# Side-chain replacements in a minibinder against a DUF4123 protein

The target is a DUF4123 domain-containing protein from Pseudomonas umsongensis.

Target sequence: MLELPPLPDDLPWSLSAYLLLDGVSAANLAHRLHRWDNPVYCLYQGTRWHELADISPCLVTLKGAGDSLLAYFQEHAALEWGYLLFSEADALTLCKHWRRLLSVEQAEGVEVMPRIADPAVMHQLFHLAAQDNSARWFGPVAHVCLPDGVAGIWRQHTRLDHARAESQAYRLTDQELTALGEVEFRT

Starting binder sequence: MISRKIMLRILKKLKEFFRDNEEFVEKLDELEELVKSDDDEDEVTEAFQDVLKRTPFLWVVPSDEER

In silico complex, binder last:
């Protein structure tokens, strides 16, 4: 993994800012977050996936560009613990968006749970959604900034204003499945 | 803490999903044996999470929603 440069200076800090952090990548993530007083939503909690709460993605509300939790995240950006989200929406609205996407169909009758806090996974899905002008993965999220510890860079994706809304039931497209195959076993 | 029963269900589905990757299936078999063992819960959990980091999906069917 390569050390990342400082965060890009063109990020939209005028919007509400969040981290989506990966409980798979960081053991006891929710417990570790106790060092800070930032609001946290454990996305699996209160859903049919509650038994997986210990590896849950966690949505964390940031205080702004000077937040000490953000500084900690940046110090470890190469470990790809998660990524930045910017939105006009509040944390509860974002939480509801992600909870609709906790599971999707890989094929008819085959249900999978994409790792929505993993930067490599979500770079691929945000990239395709932006190309297709789709609101599927963005929902209320206006902009994302994700570390790439293999390339040593920050990646950014922006939802366009007229992005097409999608149904709640979802099967991954062949293009999405191919893109996610490129994420497997990286590093 | 994820239960070992849940870990085994995830591992079974991962082996089905990645069946054409013999090297990874071998790792999943080794992990399955570790999960079935009497080894320390923290070490088993850490090994399980290390394997999950290499995949784009978790594969879990909730017990009450498996229909």
């Amino acid at each position: 993994m390569l050390e990342l440069p400082p965060l890009p200076d063109d990020l939209p800090w005028s919007l509400s800012a969040y981290l989506l952090l990966d409980g798979v990548s960081a053991a006891n993530l929710a417990h570790r977050l106790h060092r800070w007083d930032n609001p946290v939503y454990c996305l699996y909690q209160g859903t049919r996936w509650h038994e997986l709460a210990d590896i849950s993605p966690c949505l964390v509300t940031l205080k702004g560009a000077g937040d000490s939790l953000l500084a900690y995240f940046q110090e470890h950006a190469a470990l790809e613990w998660g990524y930045l989200l910017f939105s006009e929406a509040d944390a509860l609205t974002l939480c509801k968006h992600w909870r609709r996407l906790l599971s999707v169909e890989q094929a008819e009758g085959v249900e999978v749970m994409p790792r929505i806090a993993d930067p490599a996974v979500m770079h691929q899905l945000f990239h395709l959604a932006a190309q297709d002008n789709s609101a599927r993965w963005f929902g209320p999220v206006a902009h994302v900034c994700l570390p790439d510890g293999v390339a040593g860079i920050w990646r950014q994706h922006t939802r366009l204003d007229h992005a097409r809304a999608e149904s709640q039931a979802y099967r991954l497209t062949d293009q999405e499945l191919t893109a996610l195959g490129e994420v497997e076993f990286r590093t | 803490m994820i239960s070992r029963k849940i870990m085994l269900r995830i591992l079974k589905k991962l082996k089905e999903f990645f069946r054409d990757n013999e090297e990874f299936v071998e790792k999943l078999d080794e992990l399955e044996e570790l999960v079935k063992s009497d080894d320390d819960e923290d070490e088993v959990t850490e090994a399980f999470q290390d394997v999950l980091k290499r995949t784009p999906f978790l594969w879990v069917v909730p017990s009450d929603e498996e229909r």

All structures and binding outcomes here come from computation, not measurement.

## Round 1

The starting binder is the template, the best design so far. Changing its lysine 53 to histidine and proline 56 to valine is predicted to be harmful. In the template, Lys53 in helix 3 lies against target Val24 and Ser25, and Pro56 in the following loop against target Leu180 and Glu184. Both hydrogen-bond through their backbones to target Arg115. The variant cannot be placed reliably, and this round does not separate the two replacements.

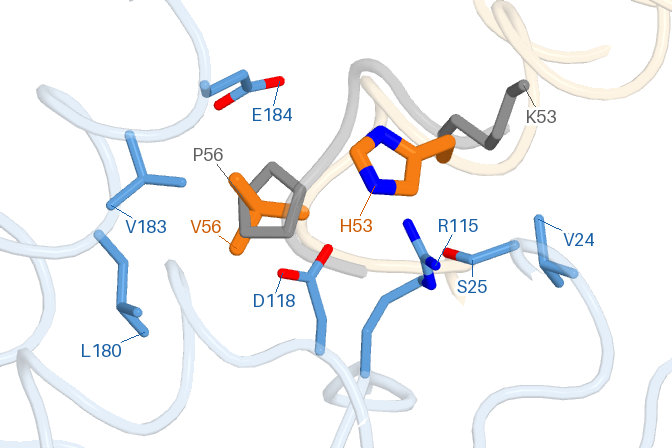
Lysine 53 to histidine and proline 56 to valine near target Val24, Ser25, Arg115, Leu180 and Glu184, with old side chains gray, new ones orange and target residues blue. The close-ups each come from a single predicted structure, whose polar contacts are dashed; the discussion ignores those that don't recur across predictions.

## Round 2

With asparagine 21 to leucine and leucine 52 to isoleucine, the modelled interface deteriorates. Binder Ile52 still meets target Val24 but lacks the backbone hydrogen bond to target Arg115, perhaps because its β-branched side chain fits helix 3 less well. Loop position 21 loses its faint contact with target Phe185, as binder Phe18 loses its own, and binder Lys53 leaves target Ser25. Either replacement could be responsible.

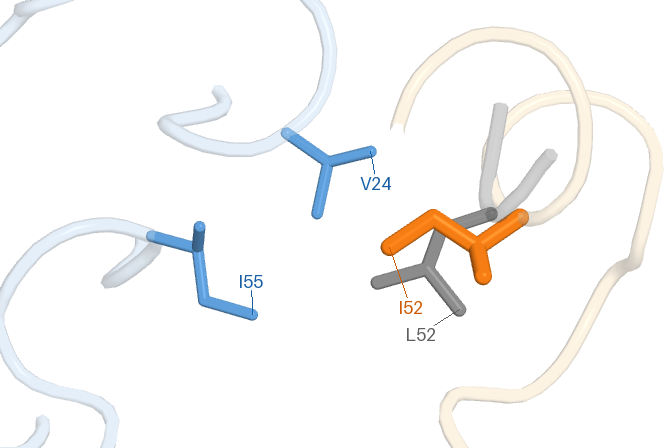
Leucine 52 to isoleucine beside target Val24 and Ile55.

## Round 3

Phenylalanine 24 to leucine together with threonine 55 to valine is expected to leave affinity about the same. Binder Leu24 in helix 2 retains the contact with target Phe185. In the loop, binder Val55 also reaches that ring and keeps the backbone hydrogen bond to target Arg115. The template stays.

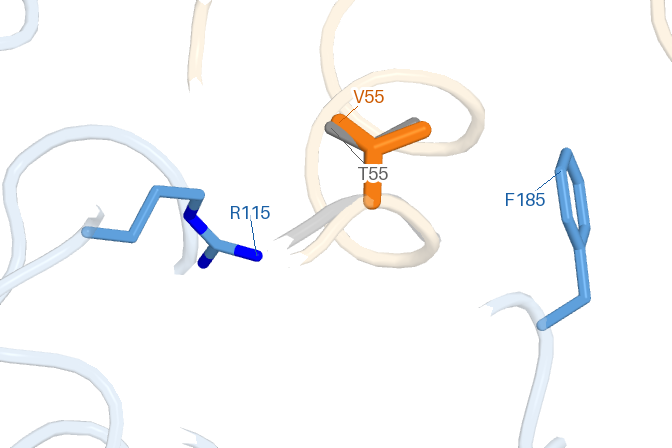
Threonine 55 to valine with target Arg115 and Phe185.

## Round 4

Replacing isoleucine 2 with leucine and phenylalanine 24 with tyrosine is predicted to be harmless, though not an advance. Binder Leu2 keeps target Ile55 and adds a contact with target Leu52 and a backbone hydrogen bond to target Asp54. Binder Tyr24 still rests on target Phe185, while binder Phe57 loses target Met113. The pair is not retained.

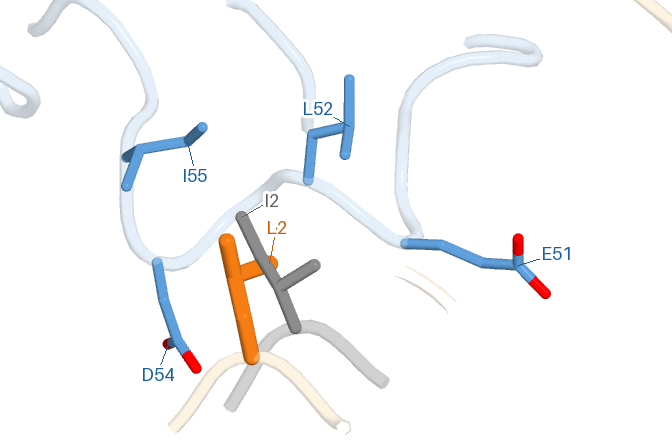
Isoleucine 2 to leucine near target Leu52, Asp54 and Ile55.

## Round 5

On its own, lysine 53 to histidine is expected to reduce affinity. The binder's histidine preserves the contact with target Ser25 and the backbone bond to target Arg115 but loses target Val24. A compact ring may be a poor substitute for lysine's long, flexible chain.

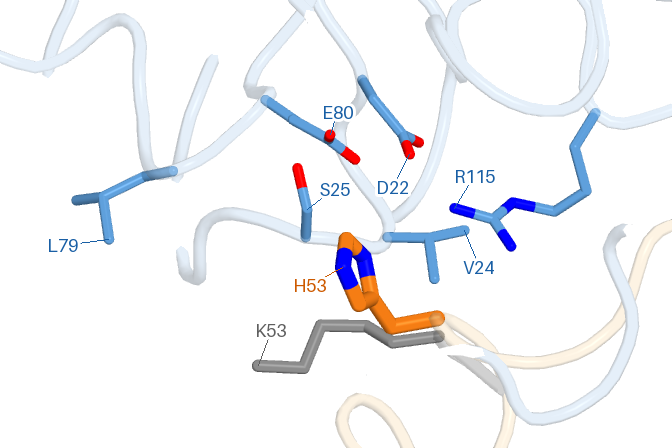
Lysine 53 to histidine near target Val24, Ser25 and Arg115.

## Round 6

Methionine 1 to glycine leaves predicted binding essentially unchanged, and the template stands. This terminal binder residue hydrogen-bonds to target Asp54 through its backbone, which glycine does as well, so the side chain appears dispensable.

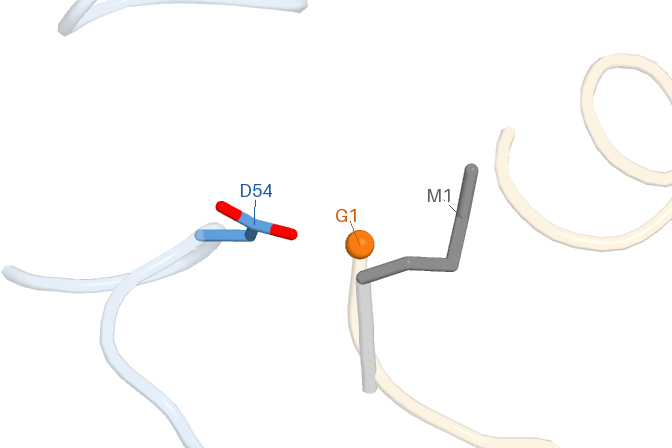
Methionine 1 to glycine beside target Asp54.

## Round 7

Isoleucine 10 to proline with glutamine 49 to lysine is predicted to be neutral and is not adopted. Binder position 10 in helix 1 gives up a marginal contact with target Leu52. Binder Lys49 in helix 3 stays against target Ile55 but drops glutamine's hydrogen bond to the backbone of target Gly23. Binder Phe18 and Phe24 lose target Phe185, and Phe18 also target Glu184, while binder Pro56 gains target Phe185. The contacts do not explain why these losses, and a proline within a helix, cost so little.

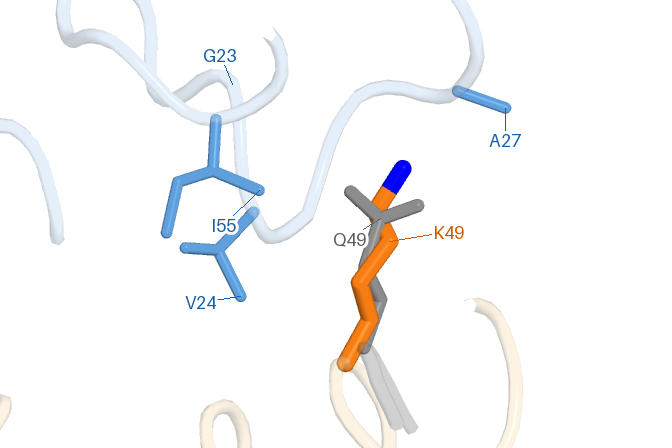
Glutamine 49 to lysine near target Gly23, Val24 and Ile55.

## Round 8

The variant with leucine 58 to glutamate is predicted to bind worse, and its position on the target becomes uncertain. Binder Leu58 in the C-terminal loop nestles among target Val24, Ile55 and Met113, pairing its backbone with that of Met113. Burying a carboxylate in this nonpolar patch is probably costly.

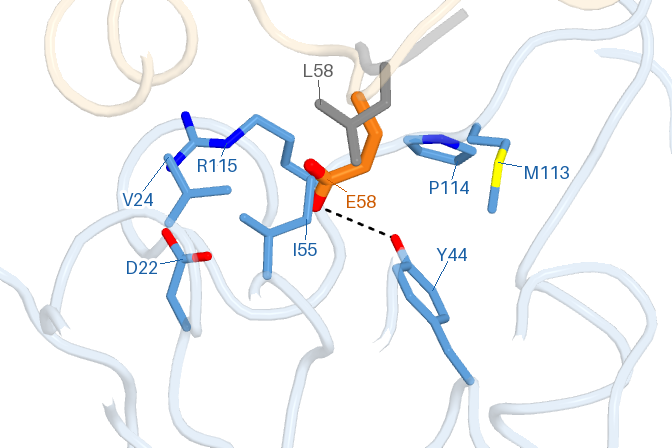
Leucine 58 to glutamate among target Val24, Tyr44, Ile55 and Met113.

## Round 9

Phenylalanine 17 to leucine has little effect on predicted affinity, so the template is kept. The smaller side chain in helix 1 only grazes target Gln106, where the ring made fuller contact, and binder Pro62 loses target Trp49. Neither contact seems essential.

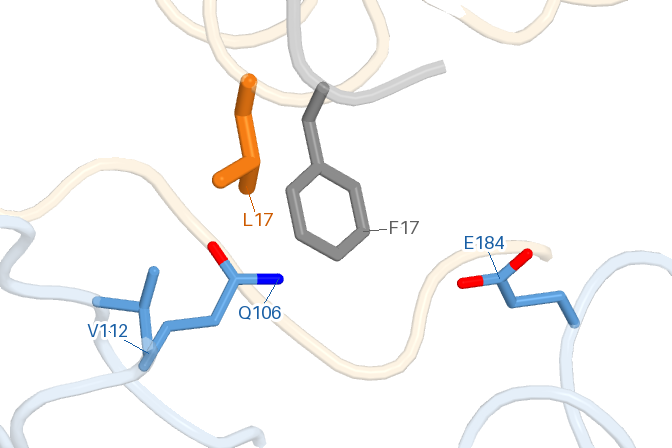
Phenylalanine 17 to leucine near target Gln106.

## Round 10

The modelled interface deteriorates with lysine 53 to leucine. Like histidine, leucine keeps target Ser25 and the backbone bond to target Arg115 but misses target Val24. Binder Phe57 also loses target Met113. Both results suggest that lysine's reach or charge matters here.

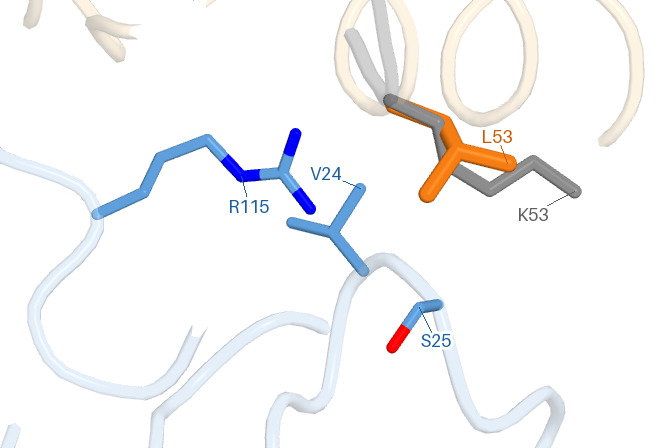
Lysine 53 to leucine near target Val24, Ser25 and Arg115.

## Round 11

Alone, phenylalanine 24 to leucine is predicted to be harmless, and the template is unchanged. Binder Leu24 maintains the contact with target Phe185, which binder Thr55 now touches too. Position 24 apparently does not need an aromatic ring.

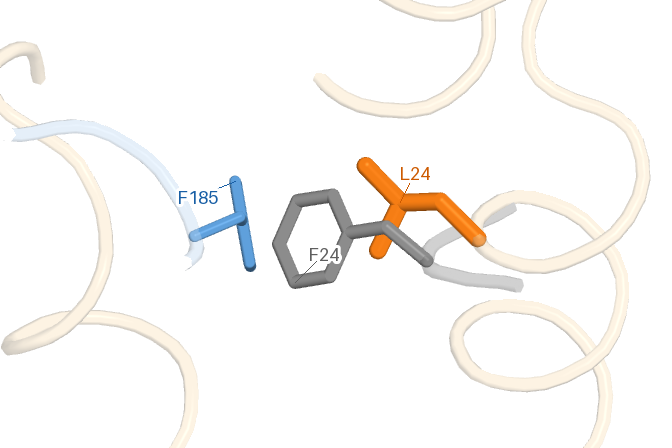
Phenylalanine 24 to leucine beside target Phe185.

## Round 12

Threonine 55 to valine, by itself, is expected to enhance affinity and enters the template. Exchanging a hydroxyl for a methyl preserves the backbone bond to target Arg115 and adds contact with target Phe185, plausibly a better neighbour for a nonpolar group. Binder Val60 gains target Glu111, and binder Pro62 loses target Trp49. The contacts leave open why no benefit appears alongside binder Leu24 in round 3.

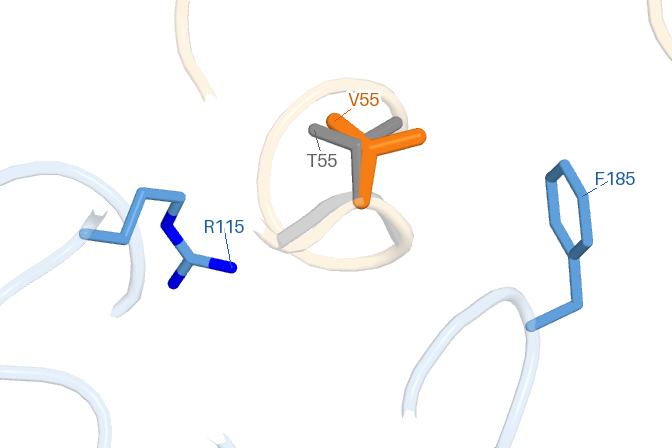
Threonine 55 to valine with target Arg115 and Phe185.

## Round 13

With phenylalanine 57 to methionine and leucine 58 to phenylalanine, the design is predicted to bind better and becomes the template. Binder Met57 keeps target Val112, Leu172 and Leu180 but releases Met113 and Pro114. Binder Phe58 retains the backbone pairing with target Met113 and adds contacts with target Leu52, Met113 and Arg115. Binder Trp59 gains a hydrogen bond to target Gln106, whereas binder Gln49 loses one to the target Val24 backbone and binder Val60 leaves target Glu111. The larger ring may fill the nonpolar patch better, but neither replacement is tested alone.

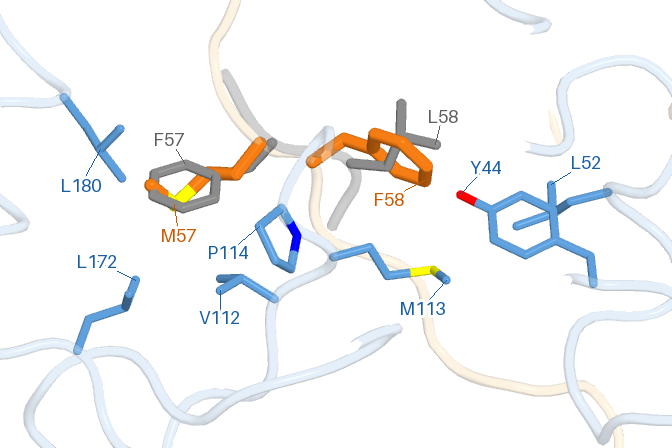
Phenylalanine 57 to methionine and leucine 58 to phenylalanine among target Leu52, Val112, Met113, Leu172 and Leu180.

## Round 14

Valine 55 to serine combined with glutamate 65 to aspartate is predicted to be harmful. Binder Ser55 keeps its backbone bond to target Arg115, but binder Leu52 loses its own. Position 65, in the binder's tail, has no lasting contact in either form. Serine is therefore the likelier cause, consistent with a preference for nonpolar valine over hydroxyl-bearing residues.

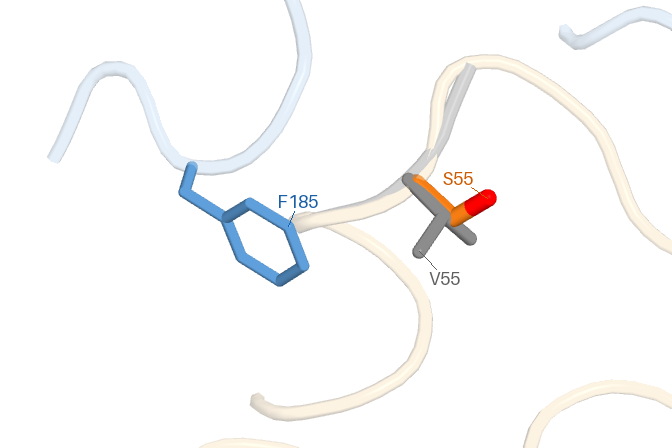
Valine 55 to serine near target Phe185.

## Round 15

The modelled interface improves with glutamine 49 to arginine and proline 62 to tyrosine, and both join the template. Binder Arg49 hydrogen-bonds to the backbone of target Val24, where glutamine used Gly23, and it adds contacts with target Val24 and Ala27 while keeping Ile55. Binder Tyr62 lies against target Trp49, which the proline no longer held. Binder Asn21 also settles against target Phe185, and binder Lys53 regains target Val24 and Ser25. Arginine's long hydrogen-bonding side chain and the aromatic pairing may both contribute.

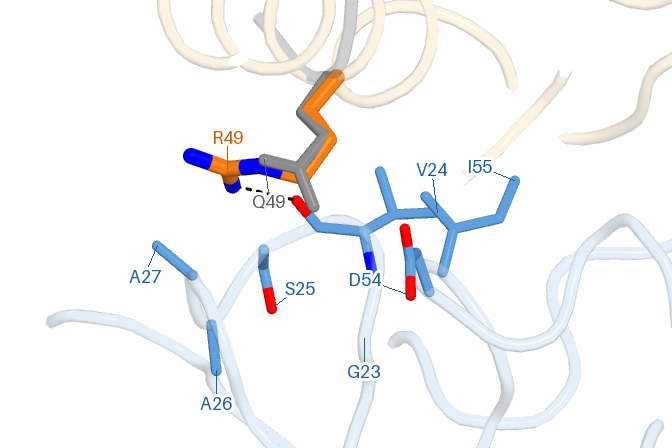
Glutamine 49 to arginine near target Gly23, Val24, Ala27 and Ile55.

## Round 16

Phenylalanine 24 to leucine with methionine 57 to tyrosine is expected to reduce affinity. Binder Leu24 still meets target Phe185. Binder Tyr57 keeps methionine's partners and extends to target Gln106 and Leu177, but binder Trp59 loses both its contact and its hydrogen bond with Gln106. Since Leu24 is tolerated in an earlier template, tyrosine crowding out the tryptophan is a plausible but unconfirmed cause. The template stays.

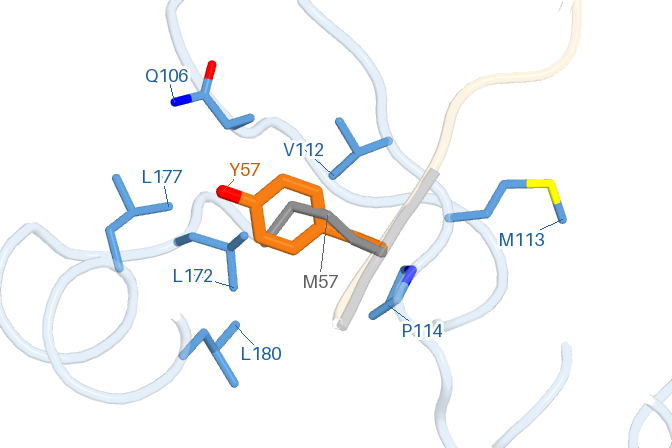
Methionine 57 to tyrosine among target Gln106, Val112, Leu172, Leu177 and Leu180.

## Final design and target preferences

The best design, from round 15, carries Arg49, Val55, Met57, Phe58 and Tyr62. It is predicted to bind far better than the starting binder, with a confidently modelled interface.

Final binder sequence: MISRKIMLRILKKLKEFFRDNEEFVEKLDELEELVKSDDDEDEVTEAFRDVLKRVPMFWVVYSDEER

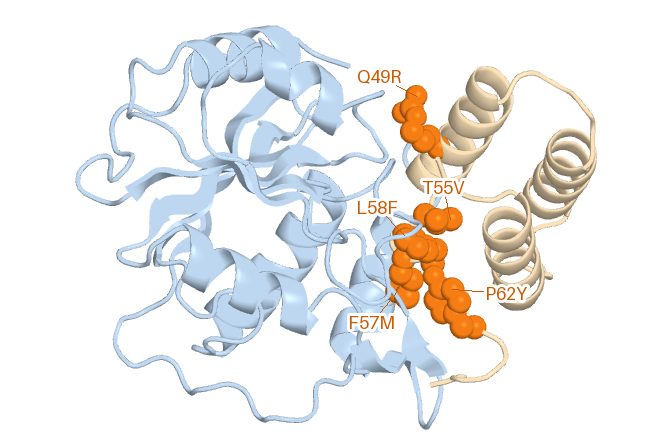
The final complex, with the target pale blue, the binder pale orange and side chains that differ from the start as orange spheres.

The predictions favor an interface carried by the end of binder helix 3 and the loop after it. Binder positions 52, 53, 55 and 56 make backbone hydrogen bonds to target Arg115, position 54 to target Phe185, and position 58 to target Met113.

On that framework, the models favor binder Leu52 and long, basic Arg49 and Lys53 around target Val24. They prefer nonpolar valine at binder position 55, although its contact with target Phe185 does not persist. Binder Pro56 and Met57 cover the nonpolar surface around target Leu180, and Phe58 supplies hydrophobic bulk beside target Met113. Binder Trp59 donates or shares a hydrogen bond with target Gln106, and Tyr62 offers a ring to target Trp49. The evidence for positions 49, 57, 58 and 62 in this combination comes from paired replacements. Binder positions 1, 2, 17 and 24 appear more tolerant.

The predictions argue against glutamate at binder position 58 and histidine or leucine at 53. Less firmly, because each comes with another replacement, they disfavor isoleucine at 52, serine at 55, valine at 56 and tyrosine at 57.